# Computed substitutions in an antibody Fv against the toxin RelE

Target, the addiction module toxin RelE from Alphaproteobacteria: MPEVVFGPAARVEIAEAAAWYEARRAGLGEAFVAEIDHIVGRMKSNSRQFPVLHRGIRRALLRHFPYGLFFLIHPDVIHVLACFHSSRDPRGWRERG

Starting antibody, each chain numbered sequentially from its first residue: VH: QVQLVESGGVVVQPGGSLRLSCAASGFTFSFRLSHWVRQAPGKGLEWVSLISIADVLIHYSDSVKGRFTISRDNSKNSLYLQMNSLRTEDTALYYCAKRIGKYEDGGYGFAWGQGTLVTVSS VL: QSVLTQPPSASGTPGQRVTISCSGSSANIGDDNVNWYQHLPGTAPKLLIYSADKRPSGVPDRFSGSKSGTSASLAISGLQSEDEADYYCAAMNVNLELVFGGGTKLTVL

A model of the two together, with the target as the first chain:
């Protein structure tokens, strides 16, 4: 099973999104983090189920939040580059690859 | 019905190190946040740290930041707290607490252990 | 320095109604995020109220909770001697960290 590693920018984006949702309704930020935890499990079991969008960077969409995780597959590591809202300029994550 | 059991609390000297464990049993929980909470003698409850299942979210209280490390082993249903550079003010009963699933009305509760006592003294 | 403010003590006689207040800020007390715990030192905290005003199964209905803005309240009606304990309010802040009140020692006279 490959290790999943979050880059520092992705960690900040996740923490900020979770705090934003939690401020809207108690428990909503926790639900956001729980979906990310679930996607990490899916990445470990089959990272190639997620489509390639740009230069090998794949996107995993959250089901209940308008966000995606953007990641690269390496031999022993899955590197999560970004966690972006669907409306955000894709150049931001494309440049991290 | 999740059961949590903390272990590893002993008497240690200031500057020492100690690792606490929290073993979960009962139904599998694909969880949500896990926390360490402590209570110093004669004091109230103080949150110490949290970790999500995939380690994507990890936070520490300012009083332990840089000295304590939270970790988990999902294959053993276990939560850990590595405590380094211990101080006398770290003397406390340490609880693990795990977010349990939703109640039918959308609310959440926590499963708590009974605590493990850490005493930091000369 | 608890993040949430509670009175350090409260008291009542058997049969009385007692309330315990909990004050926070918009950063830590939002809609329906307050829990109340009954705690006897050396044991696990026992959940009395979740989501500000809901009781888990097995908690007597003489325990009730309420909220107003950034304040919450626990009420105990029909006070009994076994209610003598420490009581904590708790919330989860926007960073998903648990925050606690300083605790209220309830004495039954």

Every structure and every binding effect described here comes from computation; none has been measured.

## Light-chain loops and the Asp37 contact

The first design combines two light-chain substitutions, Asp31Tyr in CDR-L1 and Leu96Arg in CDR-L3. In the starting antibody, which serves as the first reference, Asp31 only grazes target Ala26, while Leu96 rests against target Glu22, Gly29 and Glu30. Predicted affinity falls sharply, and the reference stays as it is. The model cannot place the altered antibody reliably, so no new contacts can be read. Arginine's charge should suit the two glutamates, but any such attraction evidently does not make up for what the pair of changes costs.

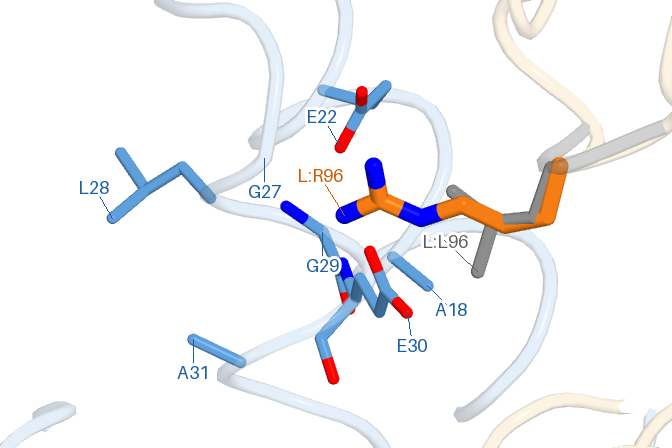
Close-up of light-chain Leu96Arg, old side chain gray and new one orange, laid onto the earlier pose beside target Glu22, Gly29 and Glu30 in blue. Dashes in these pictures mark polar contacts in a single prediction; some don't hold up in repeat predictions, and the text doesn't count them.

The second design changes the heavy chain at Ile53Leu in CDR-H2 and Gly101Lys in CDR-H3. Ile53 lies against target Asp37 and hydrogen-bonds to it through its backbone; Gly101 has no lasting contact with the target. This pair is predicted to be beneficial, and both substitutions are carried into a new reference. Leu53 keeps both of the old contacts and Lys101 still makes none, so the contacts do not explain the gain. Lysine's positive charge might help at longer range near an acidic surface, but that is only a possibility.

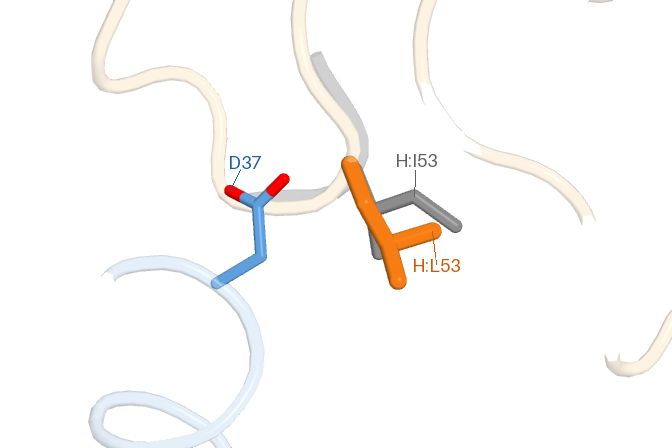
Close-up of heavy-chain Ile53Leu beside target Asp37.

Next come two light-chain substitutions in CDR-L3, Asn93Arg and Asn95Asp. Asn93 lightly touches target Glu22, and Asn95 lightly touches target Ala19. The design is predicted to bind much more weakly, so the reference is unchanged. The antibody shifts on the target: Arg93 still brushes Glu22, Asp95 loses Ala19, and heavy-chain Tyr108 gains Ala26. Meanwhile heavy-chain Ser52, Leu53 and Ala54 all lose their hydrogen bonds to target Asp37, which probably accounts for much of the predicted loss.

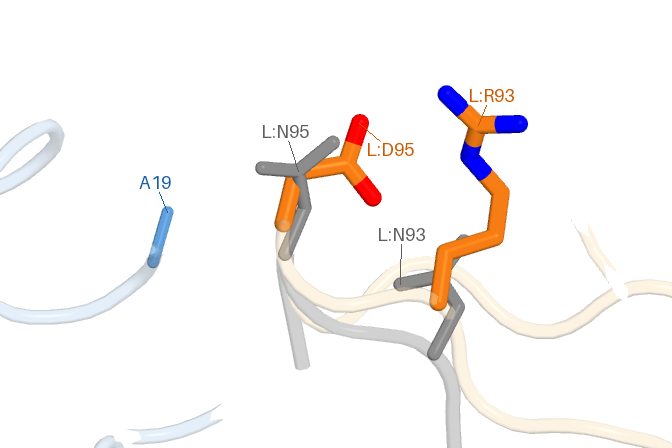
Close-up of light-chain Asn93Arg and Asn95Asp near target Ala19.

## The CDR-H2 loop

The fourth design pairs heavy-chain Ala54Ser in CDR-H2 with light-chain Gly30Ser in CDR-L1. Ala54 sits against target Asp37 and Val40 and has a backbone hydrogen bond to Asp37; light-chain Gly30 touches nothing lasting. Predicted affinity rises, and the reference now includes both changes. Ser54 keeps every old contact and adds a side-chain hydrogen bond to Asp37, while light-chain Ser30 just reaches Ala26. Heavy-chain Ser52 gives up its own hydrogen bond to Asp37, and Val56 and Leu57 each lose a contact, with Ile36 and Val33. The added hydroxyl beside an acidic residue is a likely contributor, though the two substitutions are not separated.

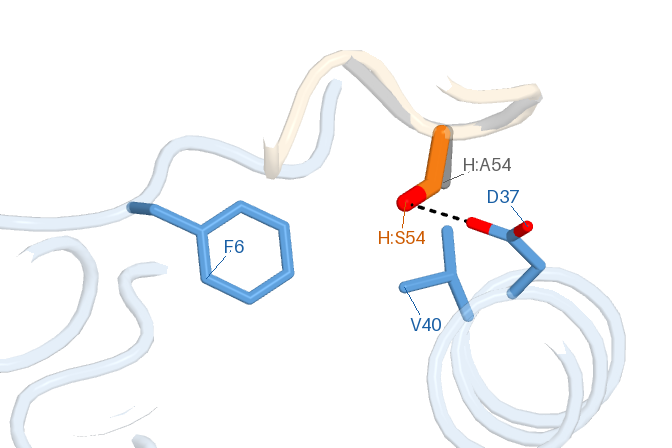
Close-up of heavy-chain Ala54Ser with target Phe6, Asp37 and Val40.

Heavy-chain Ser52Asn and Gly109Leu are introduced together. In the reference, Ser52 makes only slight contact with target Val33 and Asp37, and Gly109 makes none that lasts. The pair is predicted to be neutral, and the reference stays. Asn52 leans on Val33 and hydrogen-bonds to Asp37, Leu109 remains without a contact, and heavy-chain Leu33 and Val56 gain Glu30 and Arg11. Asparagine is polar like serine, which may be why it is tolerated, yet the extra contacts bring no predicted gain.

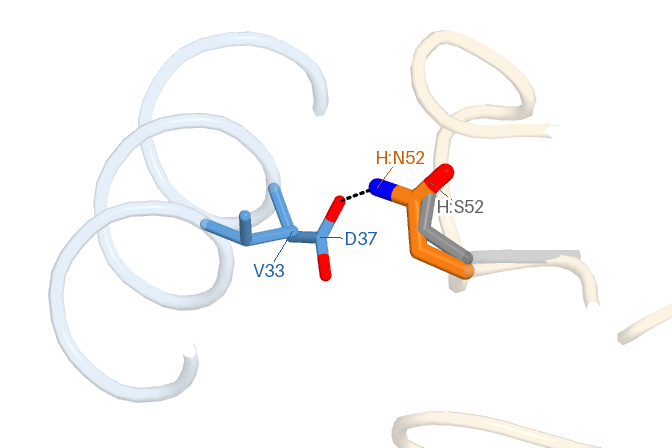
Close-up of heavy-chain Ser52Asn with target Val33 and Asp37.

Another design joins heavy-chain Leu57Trp to light-chain Val94Phe. Leu57 rests on target Ala15, and Val94 on target Glu22 and Ala23. The combination is expected to reduce affinity greatly, and it is not kept. Trp57 spreads over Ile14, Ala15, Ala18 and Val33, and Phe94 adds Ala19 to the valine's contacts. Heavy-chain Leu33, Ser52 and Val56 also gain contacts, but Asp55 loses its backbone hydrogen bond to target Arg11. Two much larger side chains may strain the fit, although the design shows more contact overall.

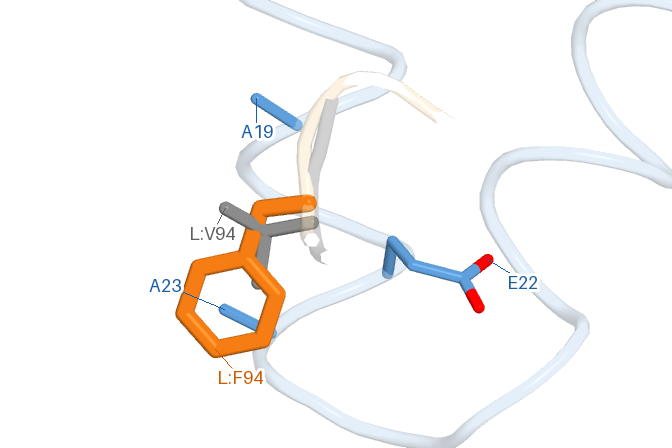
Close-up of light-chain Val94Phe with target Ala19, Glu22 and Ala23.

## CDR-L3 beside CDR-H2

Two light-chain substitutions follow, Met92Ile and Val94Pro. Met92 lies against target Glu30, and Val94 covers target Glu22 and Ala23. The design is predicted to bind about as well as the reference, which is retained. Ile92 trades Glu30 for a slight touch on Glu22, and Pro94 keeps only Ala23. In the heavy chain, Leu33 now meets Glu30 and Asp55 forms a salt bridge with target Arg11; these gains may offset the light-chain losses.

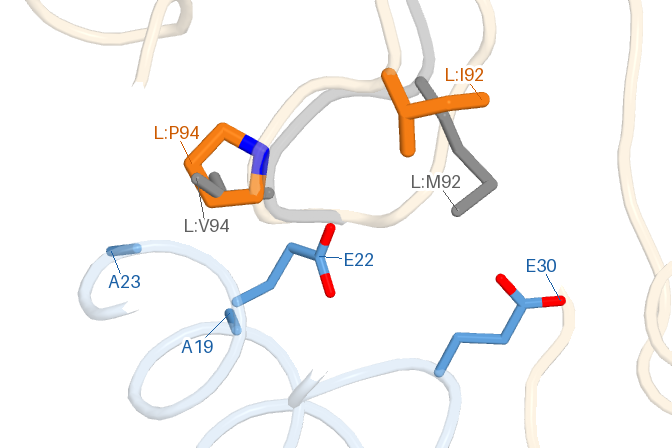
Close-up of light-chain Val94Pro and Met92Ile with target Ala19, Glu22, Ala23 and Glu30.

Heavy-chain Ser52Gly is tested with light-chain Asn95Ala. Ser52 lightly touches target Val33 and Asp37, and Asn95 lightly touches target Ala19. Predicted affinity falls by a large margin, leaving the reference in place. Gly52 retains a faint contact with Asp37, Ala95 has none, and heavy-chain Leu57 swaps Ala15 for Val33 while Leu33 gains Glu30. Glycine removes the polar side chain near Asp37, which may matter, but the contact changes look too small to explain so large a drop.

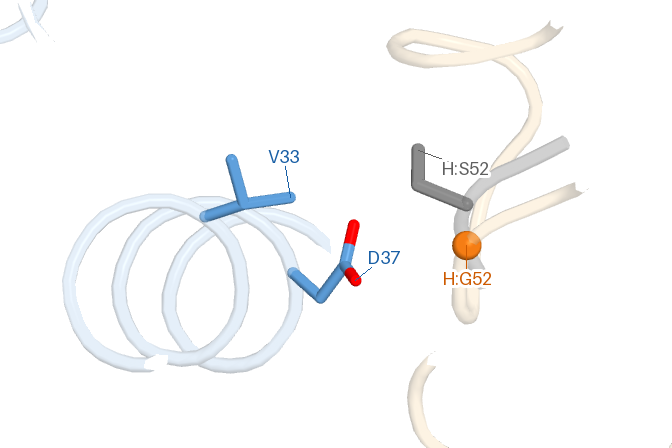
Close-up of heavy-chain Ser52Gly with target Val33 and Asp37.

The ninth design carries heavy-chain Val56Trp and light-chain Val94Ser. Val56 sits on target Phe6 and Ile14 and hydrogen-bonds to Arg11 through its backbone; Val94 rests on target Glu22 and Ala23. This pair is predicted to be strongly deleterious, and the reference does not change. Trp56 keeps its old contacts, adds Val33 and Ile36, and hydrogen-bonds to Asp37, while Ser94 holds only Ala19. Elsewhere there are gains, including a hydrogen bond from light-chain Asp32 to the backbone of Ala26, but heavy-chain Asp55 loses its bond to Arg11 and Leu57 moves from Ala15 to Val33. Tryptophan's bulk may displace its neighbours.

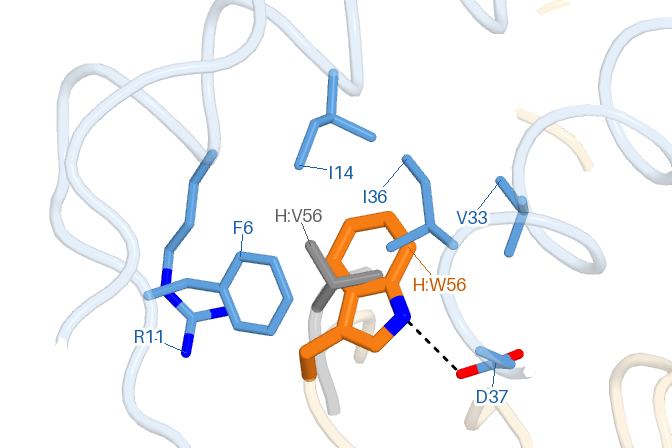
Close-up of heavy-chain Val56Trp with target Phe6, Arg11, Ile14, Val33, Ile36 and Asp37.

## Heavy-chain Ser52 and the light-chain edge

Leu96Arg returns in the light chain, now with Asn33Asp. Leu96 contacts target Glu22, Gly29 and Glu30, and Asn33 skims target Ala26. The design is expected to reduce affinity severely, so the reference stands. Its placement on the target is unreliable, and the new contacts are unknown. A charged side chain in place of an oily one may be poorly suited here, even next to glutamates.

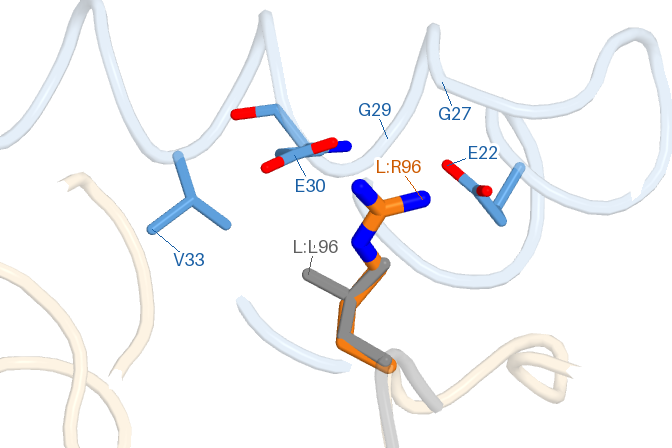
Close-up of light-chain Leu96Arg laid onto the earlier pose, with target Glu22, Gly29, Glu30 and Val33.

Heavy-chain Ser52Tyr then appears alongside light-chain Asn33Met. Both original residues make slight contacts, Ser52 with target Val33 and Asp37, Asn33 with target Ala26. Predicted binding is far weaker, and neither substitution is kept. The model gives no dependable position for the complex. Tyrosine is much larger than serine and may not fit at this spot.

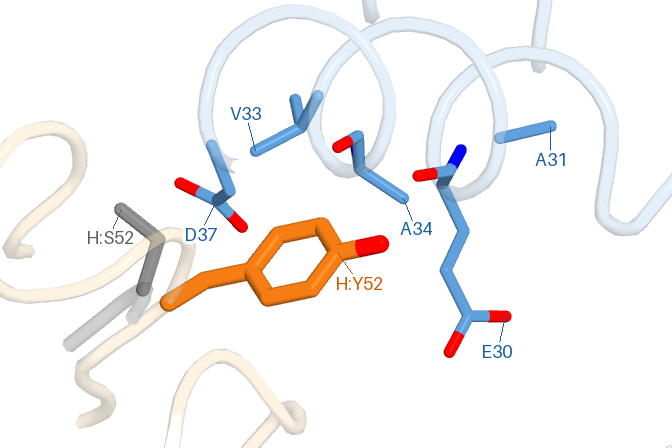
Close-up of heavy-chain Ser52Tyr laid onto the earlier pose, with target Val33, Ala34 and Asp37.

Two heavy-chain substitutions come next, Arg32Thr in CDR-H1 and Ser52Arg in CDR-H2. Arg32 lies against target Glu30 and Ala34, and Ser52 lightly touches target Val33 and Asp37. The pair is predicted to be highly deleterious; the reference remains. Again the complex cannot be positioned with confidence. Threonine removes a positive charge beside Glu30, a plausible cost that the new arginine near Asp37 does not repay.

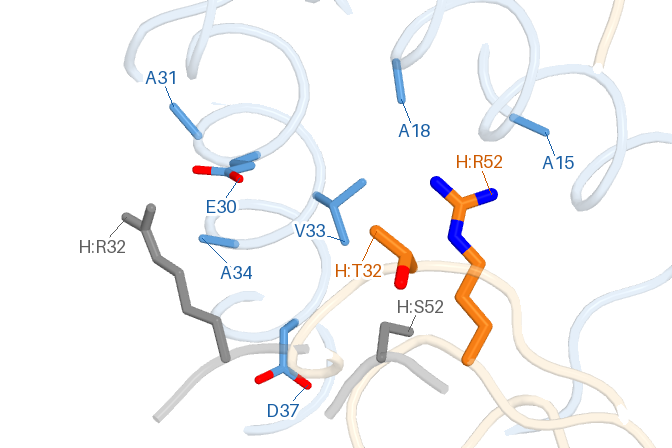
Close-up of heavy-chain Ser52Arg and Arg32Thr with target Glu30, Val33, Ala34 and Asp37.

Heavy-chain Ser52Tyr is also tried with light-chain Val94Lys. Ser52 has its slight contacts with target Val33 and Asp37, while Val94 rests on target Glu22 and Ala23. Predicted affinity drops steeply, and the reference is kept. No trustworthy arrangement emerges. Tyr52 has now failed in the predictions with two different partners, so its size is a reasonable suspect, though it is never tested alone.

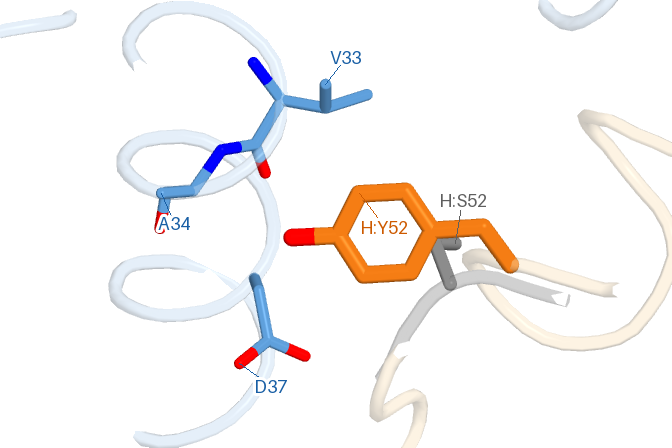
Close-up of heavy-chain Ser52Tyr with target Val33, Ala34 and Asp37.

## From Asp37 across to Glu30

Heavy-chain Leu53Tyr is combined with light-chain Asn33Ala. Leu53 lies against target Asp37, and Asn33 lightly meets target Ala26. The outcome is predicted to be neutral, so the reference holds. Tyr53 stays on Asp37 and adds a backbone hydrogen bond, and Ala33 still grazes Ala26. Heavy-chain Phe31 gains Asp37 and His38, Asp55 gains a salt bridge with Arg11, and light-chain Met92 loses Glu30. The gains and the loss may roughly cancel.

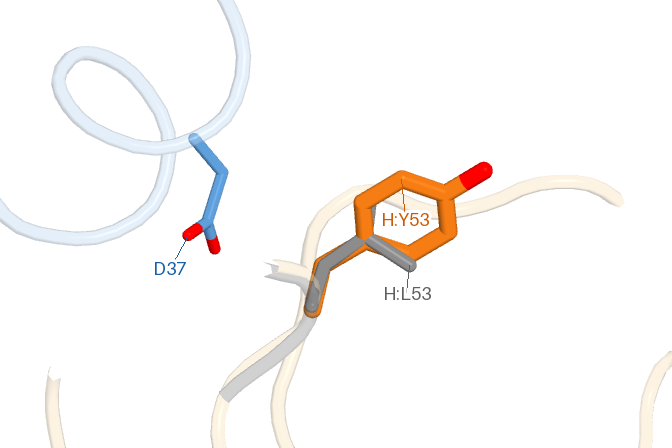
Close-up of heavy-chain Leu53Tyr beside target Asp37.

The next design holds heavy-chain Leu53Met and light-chain Asp32Glu. Leu53 contacts target Asp37, and Asp32 just touches target Ala26. Predicted affinity is essentially unchanged, and the reference stays. Both new residues keep the same contacts, as might be expected from substitutions so alike in size and charge.

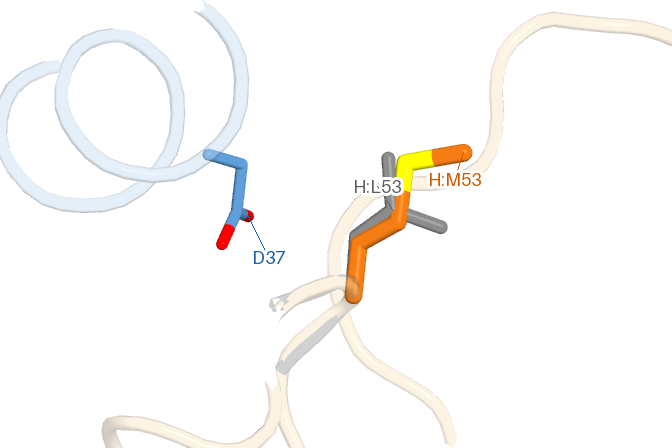
Close-up of heavy-chain Leu53Met beside target Asp37.

Heavy-chain Ser54Val and Leu57Val are made together. Ser54 touches target Asp37 and Val40 and forms backbone and side-chain hydrogen bonds to Asp37; Leu57 rests on target Ala15. The design is predicted to bind much more weakly, and the reference is unaltered. Val54 still touches both residues but loses both hydrogen bonds, Val57 shifts to Val33, and heavy-chain Arg32 gives up Glu30 as Leu33 gains it. Valine has no hydroxyl to offer Asp37, a likely part of the loss.

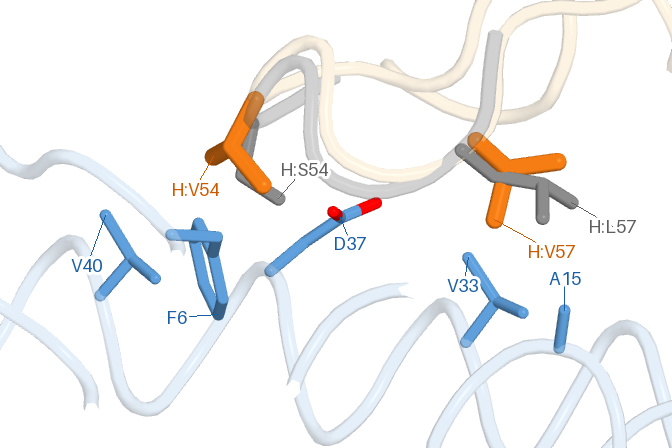
Close-up of heavy-chain Ser54Val and Leu57Val with target Ala15, Val33, Asp37 and Val40.

Heavy-chain Arg32Phe is paired with light-chain Leu96Met. Arg32 sits on target Glu30 and Ala34, and Leu96 on target Glu22, Gly29 and Glu30. The pair is expected to reduce affinity clearly, and the reference is retained. Phe32 has no lasting contact, while Met96 keeps Gly29 and Glu30 and exchanges Glu22 for Val33. Losing arginine's positive charge beside Glu30 is a plausible cause.

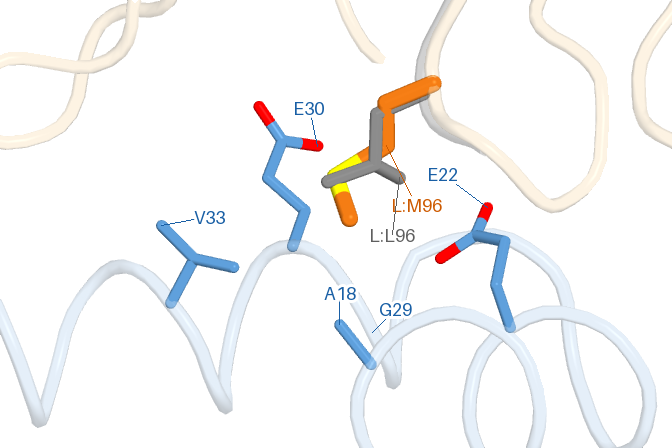
Close-up of light-chain Leu96Met with target Glu22, Gly29, Glu30 and Val33.

The best design overall is therefore the reference set by the fourth design, with heavy-chain Ile53Leu, Ala54Ser and Gly101Lys and light-chain Gly30Ser. It is predicted to bind far more tightly than the starting antibody.

Best design, heavy and light chains: VH: QVQLVESGGVVVQPGGSLRLSCAASGFTFSFRLSHWVRQAPGKGLEWVSLISLSDVLIHYSDSVKGRFTISRDNSKNSLYLQMNSLRTEDTALYYCAKRIKKYEDGGYGFAWGQGTLVTVSS VL: QSVLTQPPSASGTPGQRVTISCSGSSANISDDNVNWYQHLPGTAPKLLIYSADKRPSGVPDRFSGSKSGTSASLAISGLQSEDEADYYCAAMNVNLELVFGGGTKLTVL

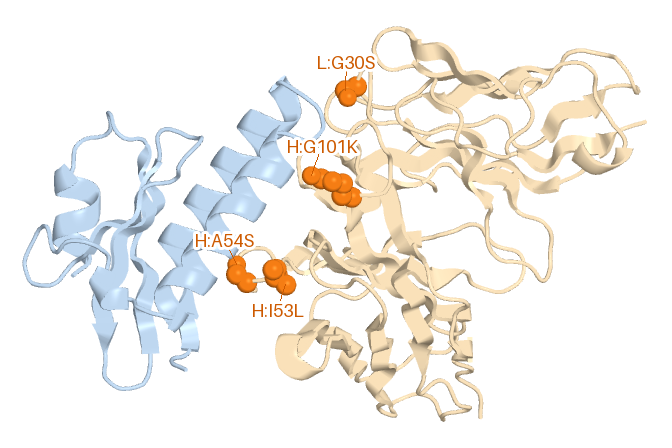
The whole complex, target pale blue and antibody pale orange, with the side chains that differ from the start shown as orange spheres.

## What this target wants from a binder

The predictions favor a heavy-chain CDR-H2 loop held closely against Asp37 and Arg11. At position 54, a small polar residue looks best: serine arrives with a predicted gain, and valine with a large loss. Position 53 is more forgiving, since leucine, methionine and tyrosine all keep contact with Asp37. Position 52 appears to favor small or modest polar residues: serine and asparagine serve, while designs with glycine, tyrosine or arginine fare far worse. Val56 and Leu57 supply oily contacts, and the designs that alter them, with tryptophan at either or valine at 57, all lose heavily.

Around Glu30, the predictions favor keeping heavy-chain Arg32, whose charge suits the glutamate. Arg99 forms a salt bridge there and is worth keeping, though it is never varied. Light-chain Leu96 is best left oily; arginine fails there twice, and methionine's effect is unclear. Val94 tolerates proline, whereas its phenylalanine, serine and lysine versions appear only in much weaker designs. Light-chain Asn33 seems replaceable by alanine.

Every design changes two residues, so blame and credit remain shared. The broader caution is that added contact is not enough: both tryptophan designs touch more of the target in places, yet lose Asp55's backbone hydrogen bond to Arg11 and are predicted to bind far more weakly.